Nanobody variants against a YlxR domain-containing protein

The target is a YlxR domain-containing protein from Microbacteriaceae, possibly one domain of a longer chain.

Target sequence: MVPVRTCVACRERAARTELLRVVVHEDRLVVDDRAVLPGRGAWVHPTVHCLDRAVTRGFLLRALRVSGKPDISPLENRLKKLMDN

Starting nanobody: EVQLVESGGGLVQPGRSLTLSCAASGFDVYFSSMGWYRQAPGKQRELVAAIGLVIIEYADSVKGRFTISRDNAKNSIYLQMNSLRPEDTALYYCARTGNIEDGEEKTYWGQGTQVTVSS

Predicted complex (target, then binder):
């Protein structure tokens, strides 16, 4: 039994262990690796393609119901790590 | 209000270079999918180059000759066009593409800047 979630970027279902949970915490978009932070979460594949699209296509901010421009530095740092291979 | 203002077009000889600029207002280019499109007379508008957060794409016909870039401090994107050919003649548009608003994809276009490559 594995919980399933939908990636906000590609709209494909996956086991939640295959996805990153992103939340708004103190006006920042943070990756909640342990799924312990309170609030609305959005799920996205940990790939450059899905993360890039989730930000630039408005999927992430819409799923989180965010109005405004939160600090995306934590998410950007994760993207840099994925590219740094 | 979203606005996109292109500049830098002109008449140039084949083999020369031009730099197009697109100044954006009403949104941050950094958090957006942006691109350059072109439309020659009698043809459909086509993608030239696109830039996301880290992903960049080019049409095959311009690869190696054109470079898209972004300056977040000026909230602008650019298209460096080298080794221009007559077939690059077109009206070039800056666009914010792919954004989903109220469940619908929304594209914003500039007015375009003309590039003419002719002997």

The site is mostly helical, taking in target residues between V48 and R62 and between E76 and M83, plus a loop from G68 to I72. Initially, the nanobody's CDR1 lies against that loop, its CDR2 backbone at positions 53 to 55 hydrogen-bonds to target D52, and I100 in CDR3 rests on target F59. Numbering runs sequentially along each chain, without an antibody scheme.

All structures and effects on binding here are computed, not measured. Each candidate carries swaps made in the template, the best nanobody so far.

1. S33D with G52Y gives a poorer predicted binder. The original serine and glycine only graze target D52, T56 and R57. The larger replacements may crowd that surface, but the candidate cannot be placed reliably enough to tell.

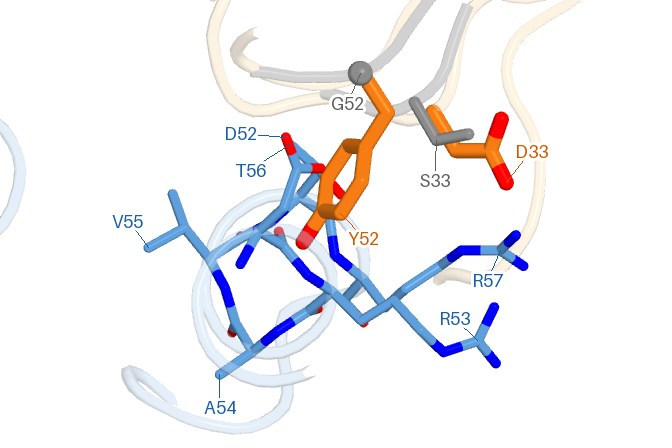
G52Y and S33D, laid onto the earlier design's pose near target D52, T56 and R57, with old side chains gray, new ones orange and target residues blue. Throughout, dashed lines are the polar contacts of just the one model drawn; the discussion ignores those that don't recur across predictions.

2. With S33E and G52H, predicted affinity decreases. Again an acid and a ring replace two small residues, and again no dependable binding geometry emerges, so neither swap can be singled out.

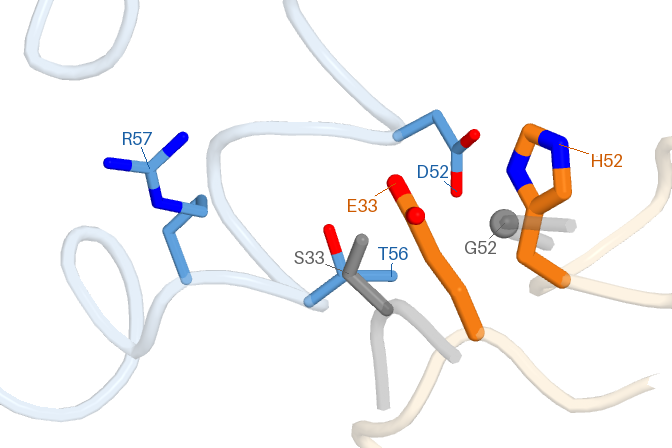
G52H and S33E beside target D52, T56 and R57.

3. F31N with G52T leaves predicted affinity about the same. Asparagine gives up the phenylalanine's packing against target K69 and I72. Threonine adds a hydrogen bond to target D52, while the backbone of binder I55 loses its own. Gains and losses plausibly cancel, and the template stays.

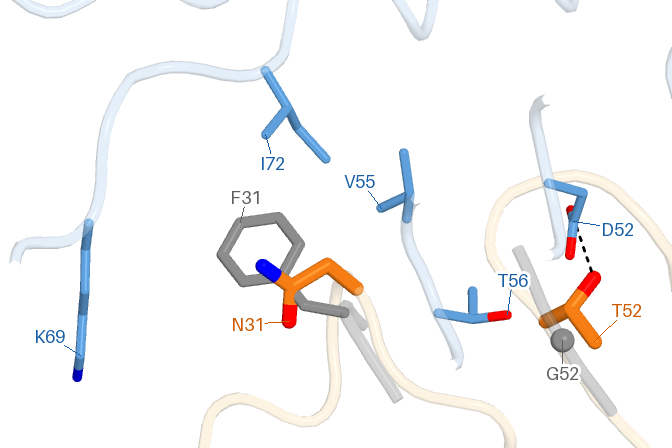
F31N and G52T with target D52, K69 and I72.

4. F31M with S33W makes a better predicted binder. The flexible methionine keeps contact with target I72 and exchanges K69 for the hydrophobic V55. Tryptophan lies against target R57, which serine scarcely reaches, and aromatic rings generally pair well with arginine. Either could explain the gain, and both enter the template.

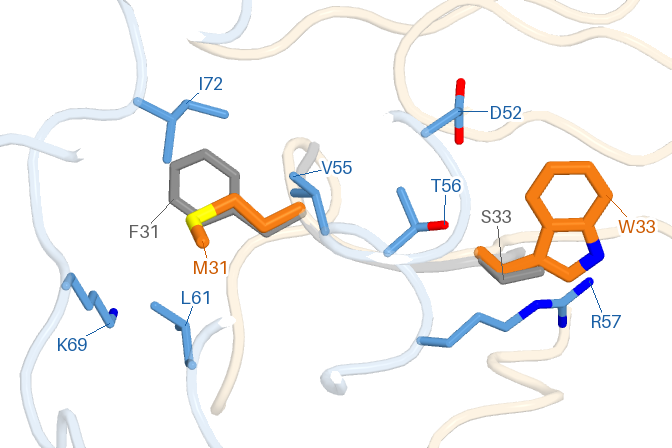
F31M and S33W among target V55, R57, K69 and I72.

5. W33Q is predicted to destabilize the complex. A hydrogen bond to target R57 replaces the ring's packing there, and binder I100 loses its backbone-to-backbone bond with the same arginine. In this template, the new bond apparently does not repay those losses.

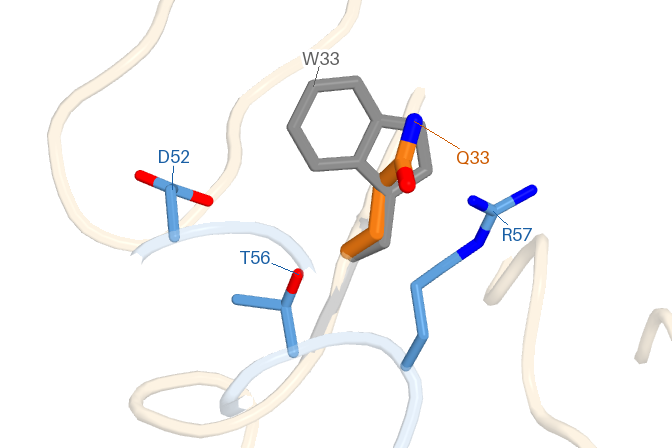
W33Q near target D52, T56 and R57.

6. G52A with L53F is far less likely to bind, by the model. The template's leucine sits among target V55, I72 and L79 while its backbone bonds to target D52. Extra bulk could disturb this arrangement, though the candidate's placement is too uncertain to show how.

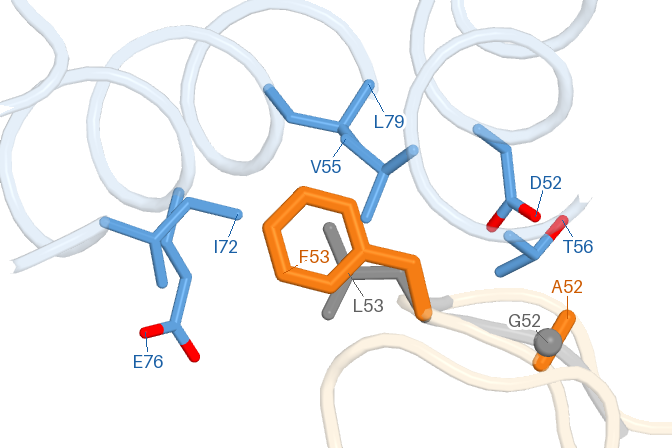
L53F and G52A with target D52, V55, I72 and L79.

7. With L53I, predicted affinity increases. Isoleucine retains the backbone bond to target D52 and contact with V55 and L79, trading I72 for packing against D52, T56 and E76. Branching nearer the backbone seems to fit these helices better. Binder Y30 also leaves target E76 to hydrogen-bond with the backbone of target P70. The swap is carried forward.

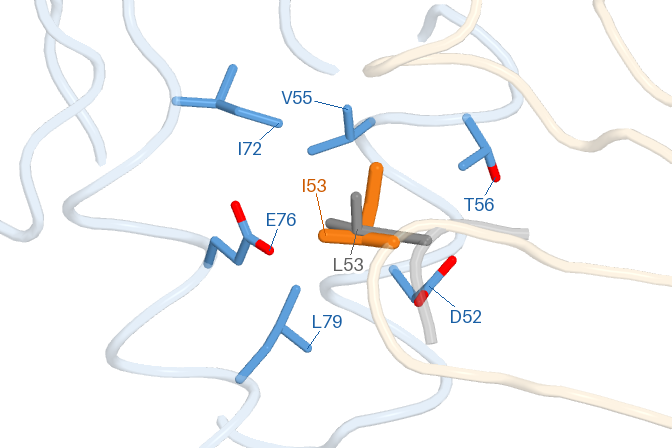
L53I among target D52, V55, T56, E76 and L79.

8. M31Q yields a poorer predicted binder. Methionine touches target V55, L61 and I72, whereas glutamine keeps only I72, suggesting that an amide suits this hydrophobic patch less well. Binder D28 also loses its packing against target K69, and binder Y30 its bond to target P70.

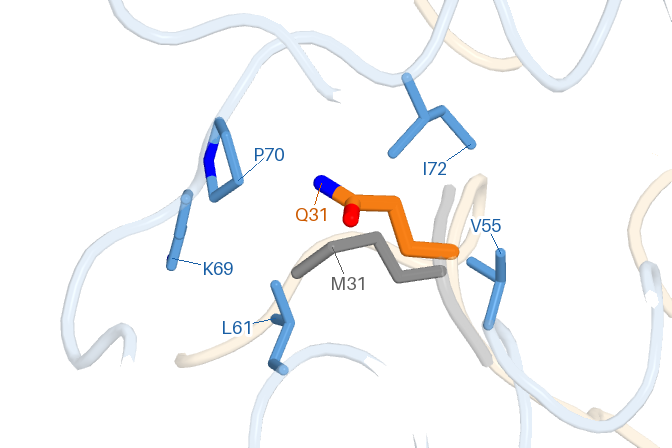
M31Q facing target V55, L61 and I72.

9. G52A with N99S decreases predicted affinity. Alanine gains contact with target T56, while serine, like the asparagine before it, hardly engages the target. Binder W33 picks up target R53 and T56, but binder Y30 loses its bond to target P70 and binder I53 its contact with target E76. Those indirect losses may outweigh the gains.

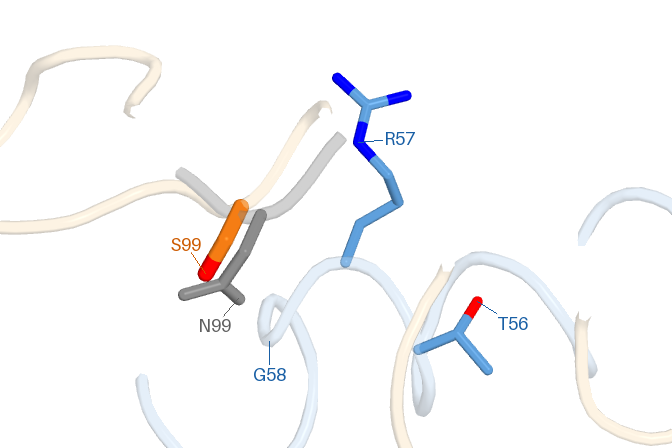
N99S near target T56, R57 and G58.

10. G52R with N99Y is predicted to destabilize the complex greatly. Both positions go from marginal to real contact: arginine forms a salt bridge with target D52, and tyrosine lies along target R57 and G58. However, binder V54 and I55 lose their backbone bonds to that aspartate, which probably matter more than the added charge pair.

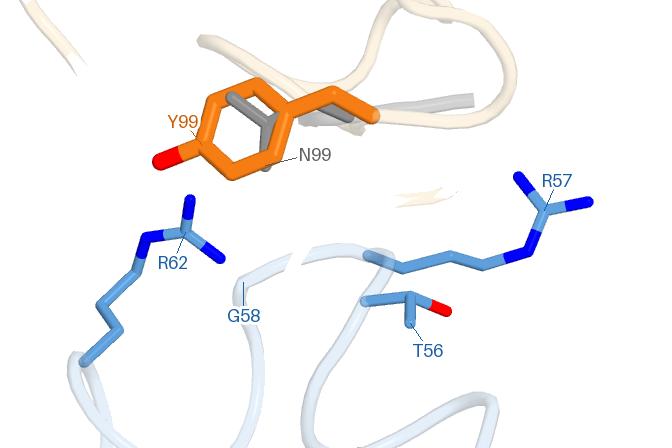
N99Y alongside target T56, R57, G58 and R62.

11. D28W with W33Q is more likely to bind, by the model. Position 28 gives up its salt bridge with target K69 but still lies against the lysine, now with a broad ring. Glutamine settles against target T56, which binder W33 only brushes in this template. Binder Y30 gains target K69, and binder M31 shifts from target I72 to P70. Since W33Q alone is unfavorable in candidate 5, D28W is the likelier contributor, though the templates differ and neither swap is isolated here. Both are kept.

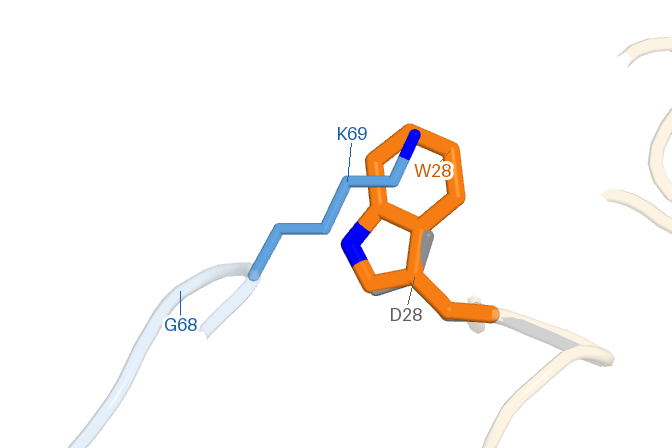
D28W beside target G68 and K69.

12. I53G sharply decreases predicted affinity. Glycine removes a side chain that touches target D52, V55, T56, I72, E76 and L79, and the model finds no convincing way to seat the candidate. Lost packing and a floppier CDR2 backbone are both plausible causes.

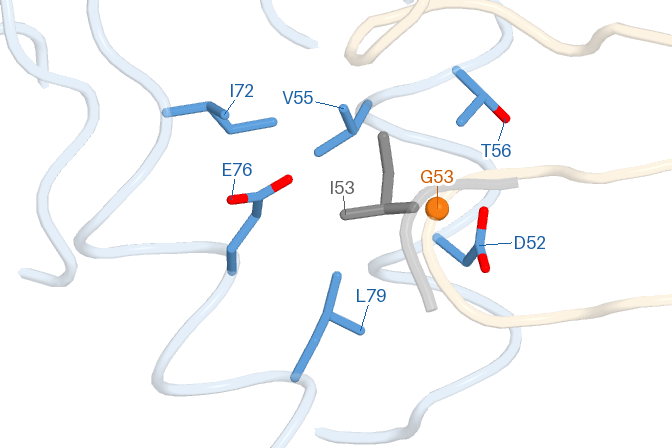
I53G amid target D52, V55, T56, I72, E76 and L79.

13. Y30M with I55M produces a poorer predicted binder. Each methionine keeps its predecessor's packing partners, target K69 and I72 for the first and V48 and D52 for the second. The tyrosine's hydrogen bond to target P70 disappears, as does binder M31's contact there. That may be the cost, even though M31 gains target V55 and I72 and binder R70 forms a salt bridge with target E76.

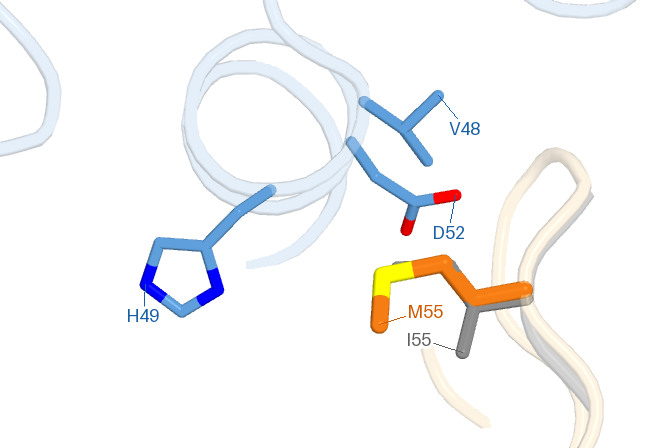
I55M next to target V48, H49 and D52.

14. With M31H and V54F, the candidate is much less likely to bind, by the model. In the template, the methionine meets target L61 and P70, and the valine meets target L79 and M83. Rigid rings may fit either spot badly, but without a trustworthy complex this remains a guess.

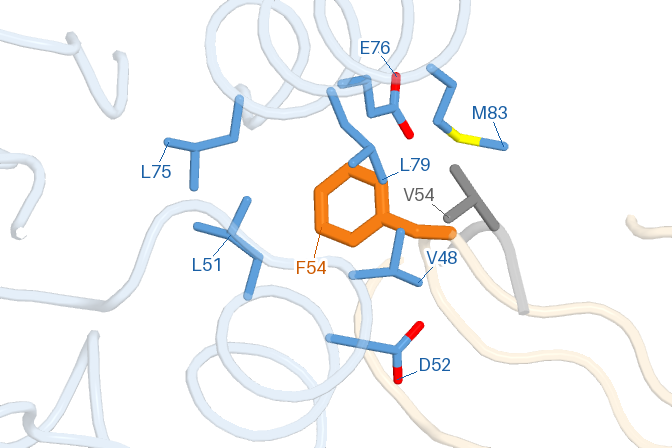
V54F near target D52, L79 and M83.

15. I53F with G98L gives a far poorer predicted binder. Phenylalanine keeps the isoleucine's contacts except target T56. Leucine presses against target R57, which glycine only skims, and binder Q33 and T97 gain contacts nearby, while binder I100 loses target F59. The two losses may matter, but the contacts do not readily explain so large a drop.

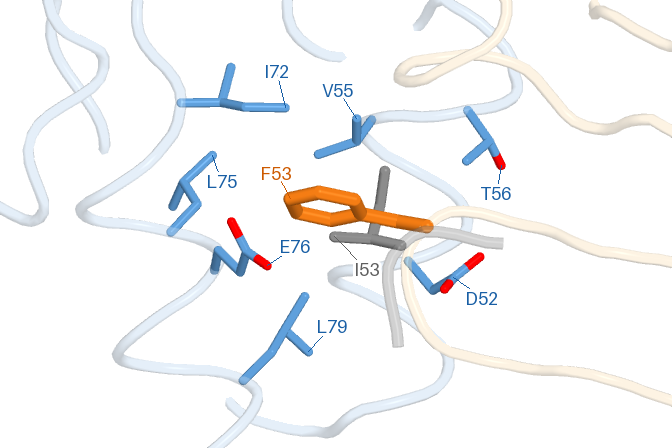
I53F among target D52, V55, T56, I72 and L79.

16. W28R is predicted to destabilize the complex severely. Arginine still touches target K69 but sets one positive charge beside another. Binder Y30 loses that lysine and binder M31 loses target P70, so repulsion or the missing ring may unsettle CDR1 more widely.

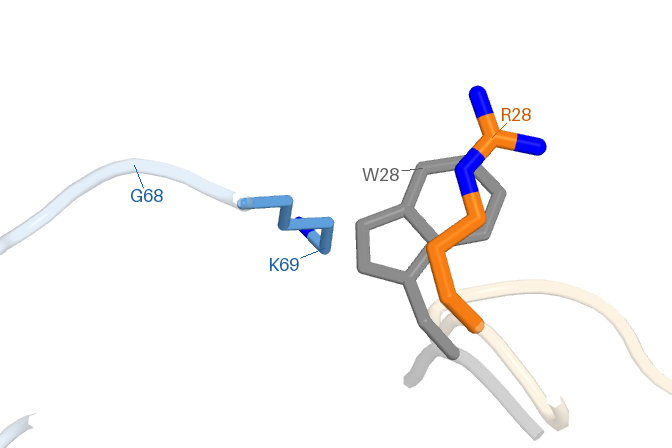
W28R beside target G68 and K69.

The best design is candidate 11, a far better predicted binder than the start, from which it differs by D28W, F31M, S33Q and L53I.

Final nanobody: EVQLVESGGGLVQPGRSLTLSCAASGFWVYMSQMGWYRQAPGKQRELVAAIGIVIIEYADSVKGRFTISRDNAKNSIYLQMNSLRPEDTALYYCARTGNIEDGEEKTYWGQGTQVTVSS

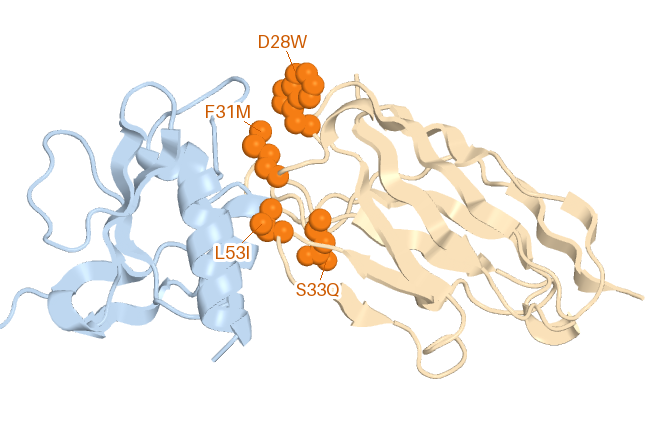
The whole final complex, with the target pale blue, the binder pale orange and side chains that differ from the start as orange spheres.

The predictions favor a CDR2 whose backbone at 53 to 55 hydrogen-bonds to target D52 while branched aliphatic side chains cover the surrounding helices. Isoleucine is the best residue tried at binder 53, with V54 reaching target L79 and M83 and I55 reaching target V48. Glycine remains a sensible choice at binder 52: no candidate that replaces it improves, although it is never changed alone.

In CDR1, they favor tryptophan at 28 against target K69, tyrosine at 30 bonded to the backbone of target P70, and a flexible hydrophobic methionine at 31. Binder 33 can carry tryptophan or glutamine, apparently depending on context, and binder I100 supplies a hydrophobic partner for target F59. The predictions argue against arginine at binder 28, glutamine at 31 and glycine at 53, and, from paired swaps only, against acids at 33 and aromatic rings at 52 to 54. Added contacts appear to be worth little when they cost the backbone bonds to the target's aspartate.